# Designing a minibinder for an Asp23/Gls24 family protein

A surface that mixes oily and charged side chains poses a chemical problem: a binder must cover the hydrophobic groups without stranding charges away from water or a partner. Here the target is an Asp23/Gls24 family envelope stress response protein from Arthrobacter, possibly one domain of it. The site is largely helical, with leucines among acidic residues and arginines. The binder has three helices and 63 residues.

Target sequence: MSTLPCGRTRDDVLQNLDGPPDAHEIQCPWCHAERARQKDLDSGLATLLRTEEENQGNDDGAIAAVMRAVRENLRPLRSTRAIAAGGGEPVKVTSLDLADAVRNVFGGIGRIQVNYVDVRPEDSDSPHVRWRAECAVSVAPDSDLTEVESTVVSKVSEGVRAVVVAEHLVVDVTLEDVHGETLRHAVRDS

Starting binder: SDKFVEKIIKQFKKILKSYTKEEKKDALDSFESSVSRLDSKSSSRMREILLRRIEILKKELNR

Backbone model:
């Protein structure tokens, strides 16, 4: 059962989704974000079914693209104990905090678009110091794939380490074309 | 159509592959809830088929 940092569960949010947010949800950024994620999931499914009606189910590429958006909105909410960058007492960190930090590092790079980021612990210890990041990016035509791969690994590492201590970080990087086809997949220690 | 639904379920199973049992349950509940909210007469059959397939997945998870 997924519990938001505010103590509400995902089920609590789902039960309120058909109506306006309640007094807590109005002022809670965690509940607000979860409501938005669920509505984005609804929109993605509606688009998927409209695509089937228009194409009679013959467009596997469109199905895959919409299901990738669905994947983003079905991502588990993970809250784990970590050591904040700079050290000190363990803190609670969410997978969303880590993904946002990574996306922020990519904000000034115009030739790389981040399609998917997920950062999770890779050890059973608490607080966690070993991490795995999964990252998929779209690259511009004519891109040097080796250079892009190195840049993605470096930027993912920078983003994660801006938030938490990572004694070990594995970066699972996928480079995609504009149509979503995989051009390169690599797993790197960083 | 049944073939379209099978493509969706196949992709959904790929998404869940790396999830824990608890995470799979939460994702299935969210997906089921979202499918239940589909509000188009043209998609009512598709909704029924999807909900039945989701229920099968939930039963498989509990074994």
């Amino acid at each position: 059962m997924s519990t938001l940092p505010c103590g509400r569960t995902r089920d609590d949010v789902l039960q309120n989704l058909d109506g306006p947010p309640d007094a807590h949800e109005i002022q809670c950024p965690w509940c607000h974000a979860e409501r938005a994620r669920q509505k984005d999931l609804d929109s993605g499914l509606a688009t998927l079914l409209r695509t089937e009606e228009e194409n009679q189910g013959n467009d596997d590429g469109a199905i895959a693209a919409v299901m990738r958006a669905v994947r983003e909105n079905l991502r588990p909410l993970r809250s784990t104990r970590a050591i904040a960058a700079g050290g000190g007492e363990p803190v609670k960190v969410t997978s969303l905090d880590l993904a946002d930090a990574v996306r922020n590092v990519f904000g000034g790079i115009g030739r790389i678009q981040v399609n998917y980021v997920d950062v999770r612990p890779e050890d059973s210890d608490s607080p966690h110091v070993r991490w795995r990041a999964e990252c998929a990016v779209s690259v511009a035509p004519d891109s040097d794939l080796t250079e892009v791969e190195s840049t993605v690994v470096s930027k993912v590492s920078e983003g994660v380490r801006a938030v938490v201590v990572a004694e070990h970080l594995v970066v699972d990087v996928t480079l995609e074309d504009v149509h979503g086809e995989t051009l390169r997949h690599a797993v790197r220690d960083s | 159509s049944d073939k379209f639904v099978e493509k969706i379920i196949k992709q959904f199973k790929k998404i869940l592959k790396s999830y824990t049992k608890e995470e799979k349950k939460d994702a299935l509940d969210s997906f089921e809830s979202s499918v239940s909210r589909l509000d188009s007469k043209s998609s009512s059959r598709m909704r029924e088929i999807l909900l039945r397939r989701i229920e099968i997945l939930k039963k498989e998870l509990n074994r």

All structures and changes in binding come from a computer model judging predicted interfaces, with nothing measured. Each candidate is built from the best design so far and compared with it. Replacements are always in the binder.

## Helix 1 and the loops

What follows from glutamate in place of Gln11, alanine in place of Ile15 and leucine in place of Glu22?

Result: The candidate holds level in silico and is not kept. In helix 1, Glu11 still rests on target Met67 and Ala15 on target Arg71. Leu22, in helix 2, touches target Met1 but cannot make glutamate's hydrogen bond to its backbone.

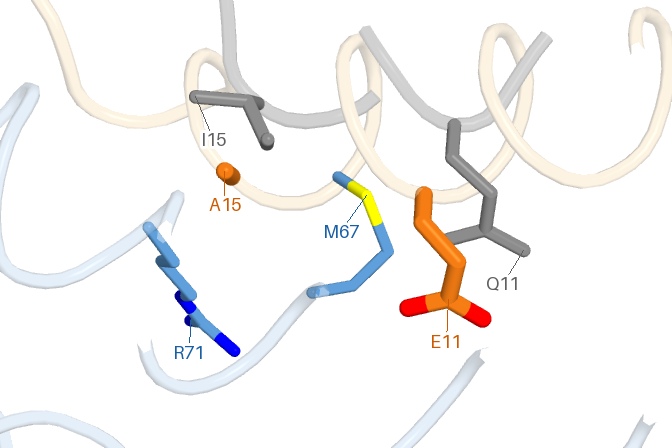
Alanine in place of Ile15 and glutamate in place of Gln11 near target Met67 and Arg71, with old side chains gray, new ones orange and target residues blue. Here and below, any dashes link polar atoms that lie close in one sampled model; the text goes by what most predictions agree on, which may be fewer bonds.

What about glutamine in place of Ile15, glycine in place of Tyr19 and histidine in place of Ser42?

Result: Performance in silico is about the same, so the starting design stays. Gln15 reaches target Leu74 as well as Arg71. In the loops, Gly19 gives up tyrosine's contact with target Pro76, and His42 leans on target Glu53 where serine made a hydrogen bond. Gains and losses may cancel.

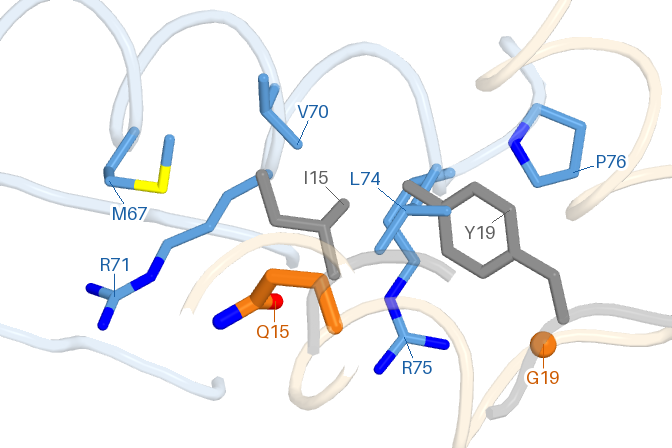
Glutamine in place of Ile15 and glycine in place of Tyr19 near target Arg71, Leu74 and Pro76.

## Helix 3 and the target's acidic residues

How does valine in place of Leu50 fare?

Result: It roughly ties in silico and is set aside. Leu50, in helix 3, only grazes target Leu49, so the shorter valine has little to lose by falling out of reach.

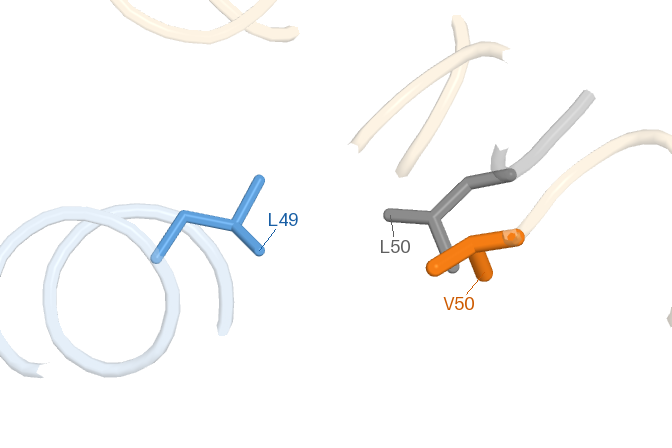
Valine in place of Leu50 near target Leu49.

What happens with glycine in place of Lys7 and valine in place of Arg37?

Result: The candidate underperforms heavily in silico, with no reliable binding arrangement. Lys7 in helix 1 forms a salt bridge with target Asp60, and Arg37 in helix 2 forms one with target Asp42 while lying against Leu17. Neither replacement can pair with an acid, and glycine may also loosen the helix.

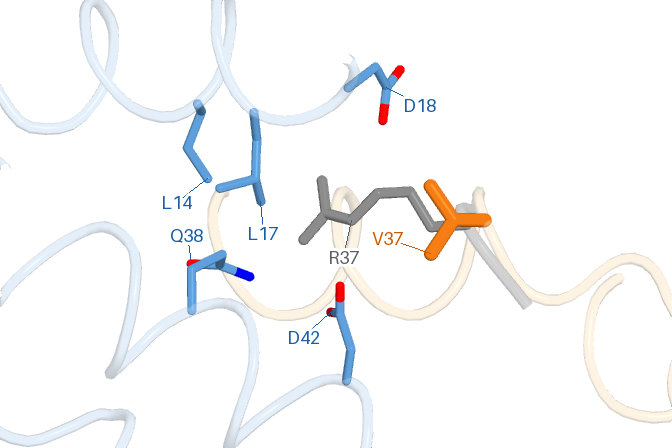
Valine in place of Arg37, overlaid on the earlier pose near target Leu17 and Asp42.

What does arginine in place of Met46 do?

Result: It outperforms the starting design in silico and becomes the best design so far. Arginine keeps methionine's contacts with target Leu49 and Glu52 and adds a hydrogen bond to the backbone of target Thr51. A long chain with a positive tip plausibly suits this border between oily and acidic surface. Binder Lys7 also gains a salt bridge to target Asp59.

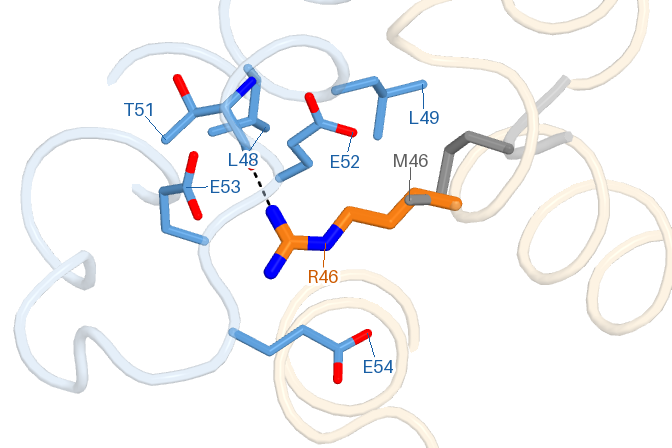
Arginine in place of Met46 near target Leu49, Thr51 and Glu52.

What comes of leucine in place of Phe4, arginine in place of Lys7 and glutamine in place of Glu23?

Result: This combination underperforms in silico and is dropped. Leu4 trades target Asp59 for Leu49. Arg7 keeps the salt bridge to target Asp60 but loses Asp59 and Ile63, while neutral Gln23 forfeits the bridge to target Arg78. Lost charge pairing could explain the decline.

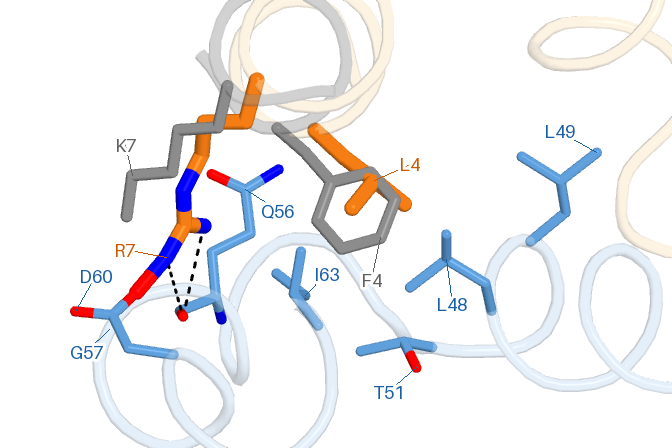
Leucine in place of Phe4 and arginine in place of Lys7 near target Leu49, Asp60 and Ile63.

How does the binder respond to glutamine in place of Ile8, glutamine in place of Ser33 and lysine in place of Arg46?

Result: It underperforms sharply in silico, and its placement is uncertain. Gln8 puts a polar amide where isoleucine meets target Met67, and lysine may not reproduce arginine's hydrogen bond to the target backbone. Ser33 only brushes target Leu14. The causes cannot be separated.

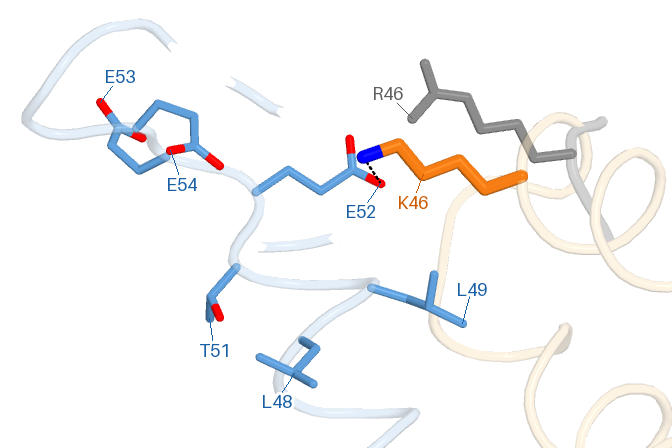
Lysine in place of Arg46 near target Leu49, Thr51 and Glu52.

And with tyrosine in place of Gln11, methionine in place of Arg37 and lysine in place of Arg46?

Result: The candidate greatly underperforms in silico, without a dependable pose. Met37 cannot form the salt bridge to target Asp42, and a tyrosine ring may crowd target Met67. Lys46 recurs, but its companions again obscure its effect.

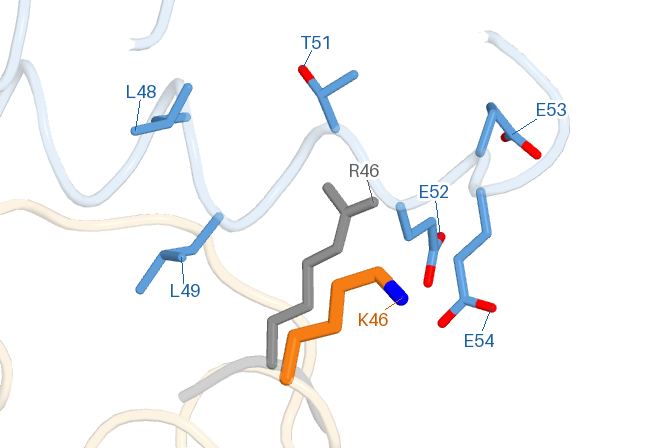
Lysine in place of Arg46, overlaid on the earlier pose near target Thr51 and Glu52.

What is the effect of proline in place of Glu23, leucine in place of Arg46 and arginine in place of Leu50?

Result: In silico the design underperforms by a wide margin, and no convincing complex emerges. Pro23 removes the partner of target Arg78 and may distort helix 2. Leu46 cannot hydrogen-bond through its side chain, and Arg50 brings charge near target Leu49.

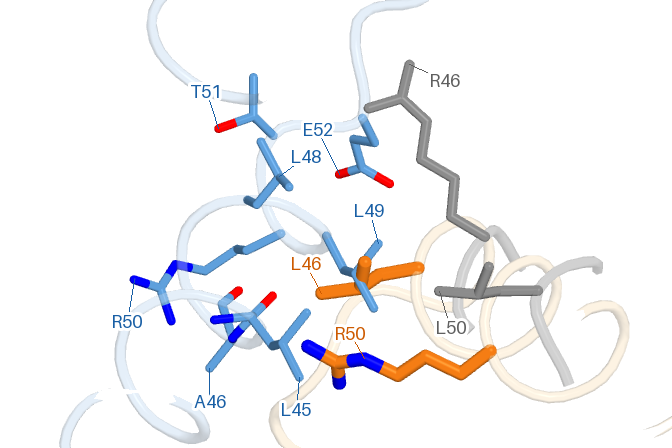
Leucine in place of Arg46 and arginine in place of Leu50, overlaid on the earlier pose near target Leu49 and Glu52.

Where do valine in place of Ser18 and proline in place of Leu50 lead?

Result: The pair underperforms severely in silico. Val18, in a loop, meets target Glu134, where serine only skims Arg120, and Pro50 touches target Leu49. Proline may disrupt helix 3. Binder Phe4 and Lys7 also lose hold of target Asp59.

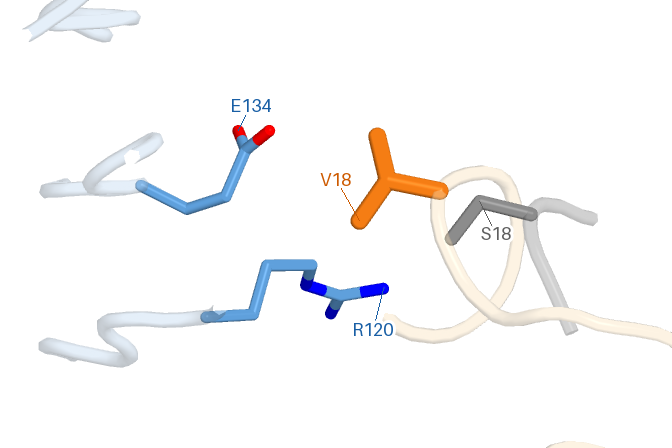
Valine in place of Ser18 near target Arg120 and Glu134.

## The face formed by helices 1 and 2

What changes with leucine in place of Phe4 and glutamine in place of Asp26?

Result: The candidate outperforms the best design so far in silico, and both replacements carry forward. Leu4 again exchanges target Asp59 for Leu49 while retaining Leu48 and Ile63, a hydrophobic setting that suits it. Gln26 keeps the backbone hydrogen bond to target Met1 and now also rests against that residue. Since Leu4 also appears in an underperforming candidate, its own contribution is uncertain.

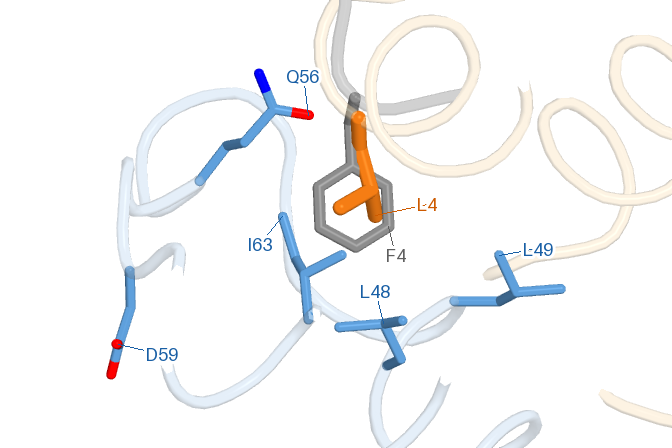
Leucine in place of Phe4 near target Leu48, Leu49 and Ile63.

How do threonine in place of Lys7, aspartate in place of Ala27 and tyrosine in place of Ser34 fare?

Result: Together they underperform drastically in silico, leaving the pose unresolved. Thr7 cannot make the salt bridge to target Asp60, Asp27 sets a charge beside target Leu74, and Tyr34 may be too large for the space by target Leu41, Asp42 and Leu45.

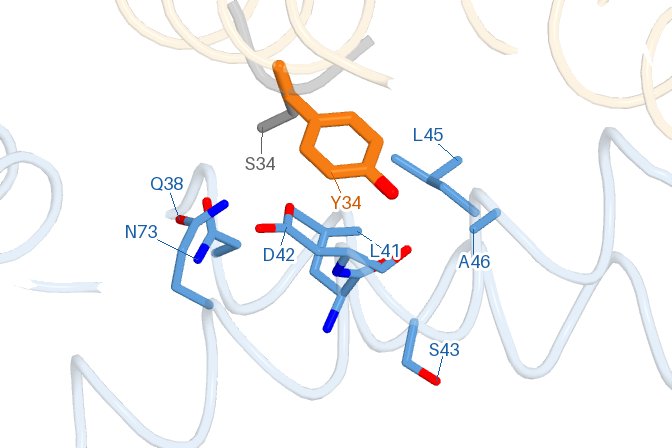
Tyrosine in place of Ser34, overlaid on the earlier pose near target Leu41, Asp42 and Leu45.

What about lysine in place of Ser18, methionine in place of Ala27 and phenylalanine in place of Leu50?

Result: Here the design strongly underperforms in silico and has no trustworthy pose. Ser18 now hydrogen-bonds to target Glu134 and, through a backbone contact, Arg120. Ala27 sits on target Leu74, and Leu50 on target Leu49. All three replacements are larger, so crowding is plausible.

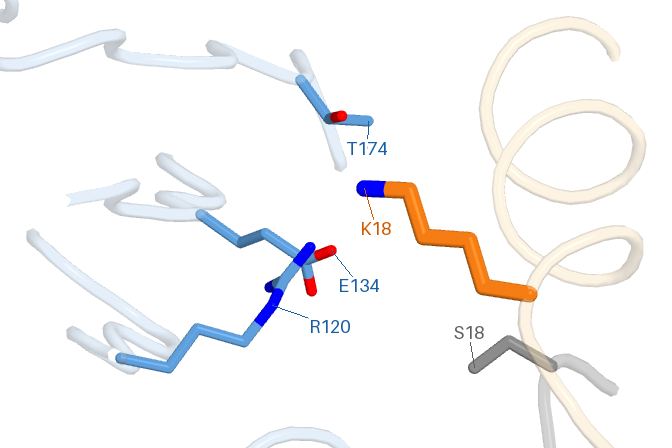
Lysine in place of Ser18 near target Arg120 and Glu134.

What does alanine in place of Ile15 do alone?

Result: It underperforms by far in silico. Alanine no longer reaches target Arg71, and binder Ala27 loses target Leu74. The same replacement is tolerated in the first candidate, where it keeps that arginine contact, so the need for bulk seems to depend on the surrounding design.

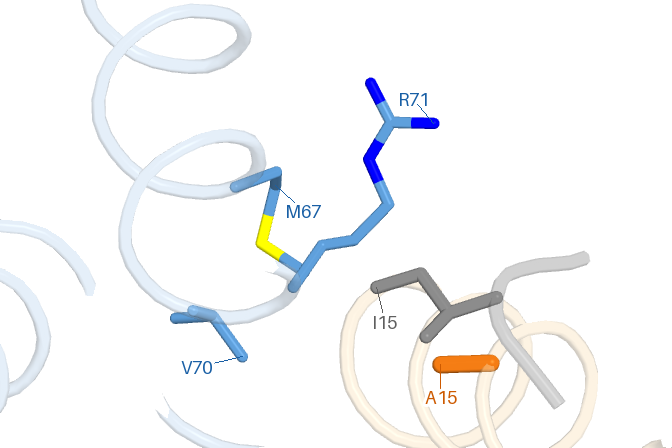
Alanine in place of Ile15 near target Met67, Val70 and Arg71.

What follows from alanine in place of Gln11, glutamine in place of Glu23 and glutamine in place of Ser43?

Result: This candidate outperforms the best design so far in silico and succeeds it. Ala11 keeps contact with target Met67 using a small nonpolar group. In helix 3, Gln43 stays on target Leu49 and adds a hydrogen bond to Glu53. Gln23 gives up target Pro76 and Arg78, so that salt bridge appears dispensable here. The binder shifts, bringing its Phe12 onto target Val70, and no single replacement can take the credit.

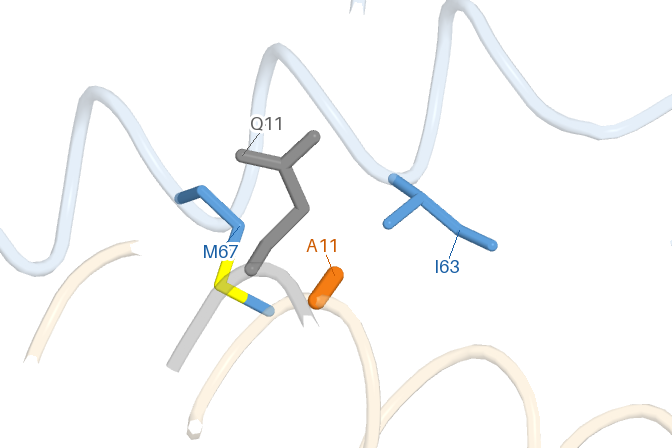
Alanine in place of Gln11 near target Ile63 and Met67.

What happens with arginine in place of Lys17, alanine in place of Val35 and threonine in place of Arg46?

Result: The set underperforms steeply in silico, and the model cannot place it with confidence. Ala35 offers target Leu45 less hydrophobic surface than valine. Lys17 has no lasting target contact, and Arg46 now only skirts target Leu49, Glu52 and Glu53, so contacts say little about those two replacements.

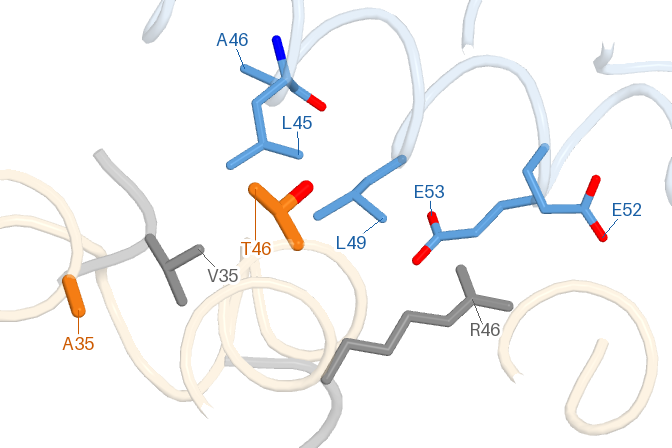
Threonine in place of Arg46 and alanine in place of Val35, overlaid on the earlier pose near target Leu45, Leu49 and Glu52.

How does threonine in place of Tyr19 fare?

Result: It underperforms greatly in silico and is discarded. Tyrosine hydrogen-bonds to target Arg71 and covers Leu74, whereas threonine merely grazes target Met1 in a different pose. Glycine is tolerated here in an earlier combination, suggesting that tyrosine's importance depends on these newer contacts.

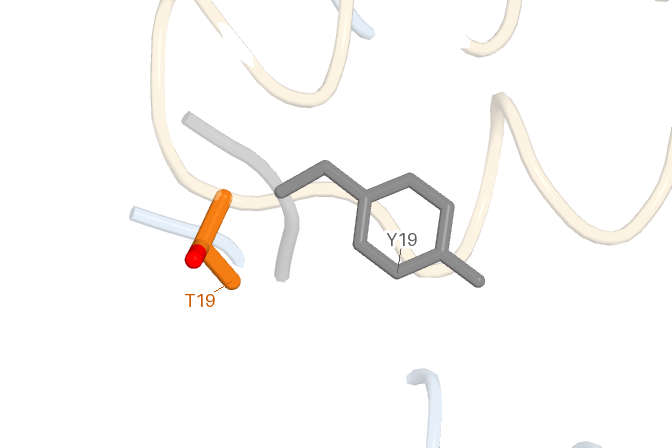
Threonine in place of Tyr19, with the old binder overlaid on the new pose and no target residue close enough to draw.

## The whole interface

The best design overall carries Leu4, Ala11, Gln23, Gln26, Gln43 and Arg46. It far outperforms the starting binder in silico, with a confidently predicted interface.

Final binder: SDKLVEKIIKAFKKILKSYTKEQKKQALDSFESSVSRLDSKSQSRRREILLRRIEILKKELNR

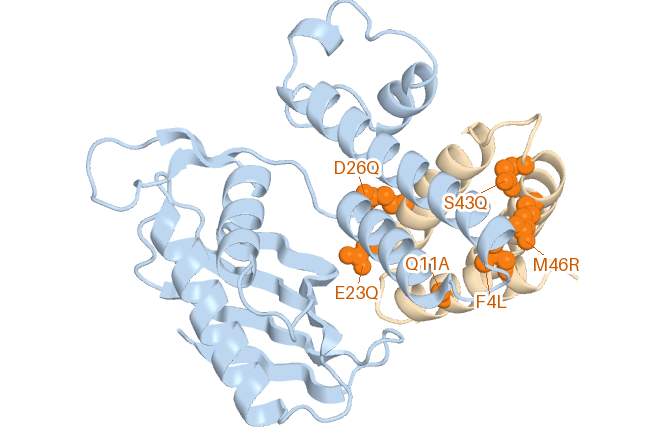
The final complex, with the target pale blue, the binder pale orange and side chains that differ from the start as orange spheres.

The predictions favor a hydrophobic center. Binder Leu4, Ile8, Phe31, Val35 and Leu38 cover target Leu45, Leu48 and Leu49, while binder Ala11, Phe12 and Ile15 cover target Met67 and Val70. In the later designs, single replacements support bulk at binder position 15 and tyrosine at 19, both beside target Arg71.

Around that center, they favor long polar side chains: binder Lys7 and Arg37 paired with target Asp59 and Asp42, Gln43 bonded to target Glu53, and Gln26 to the backbone of target Asn73. Arginine at binder position 46 helps on its own, although its contacts later fade.

Predicted binding suffers in candidates that remove the positive charge at binder position 7 or 37, put polar groups at 8 or 27, enlarge Ala27 or Ser34, or introduce helical prolines. These warnings come from combined replacements and remain tentative.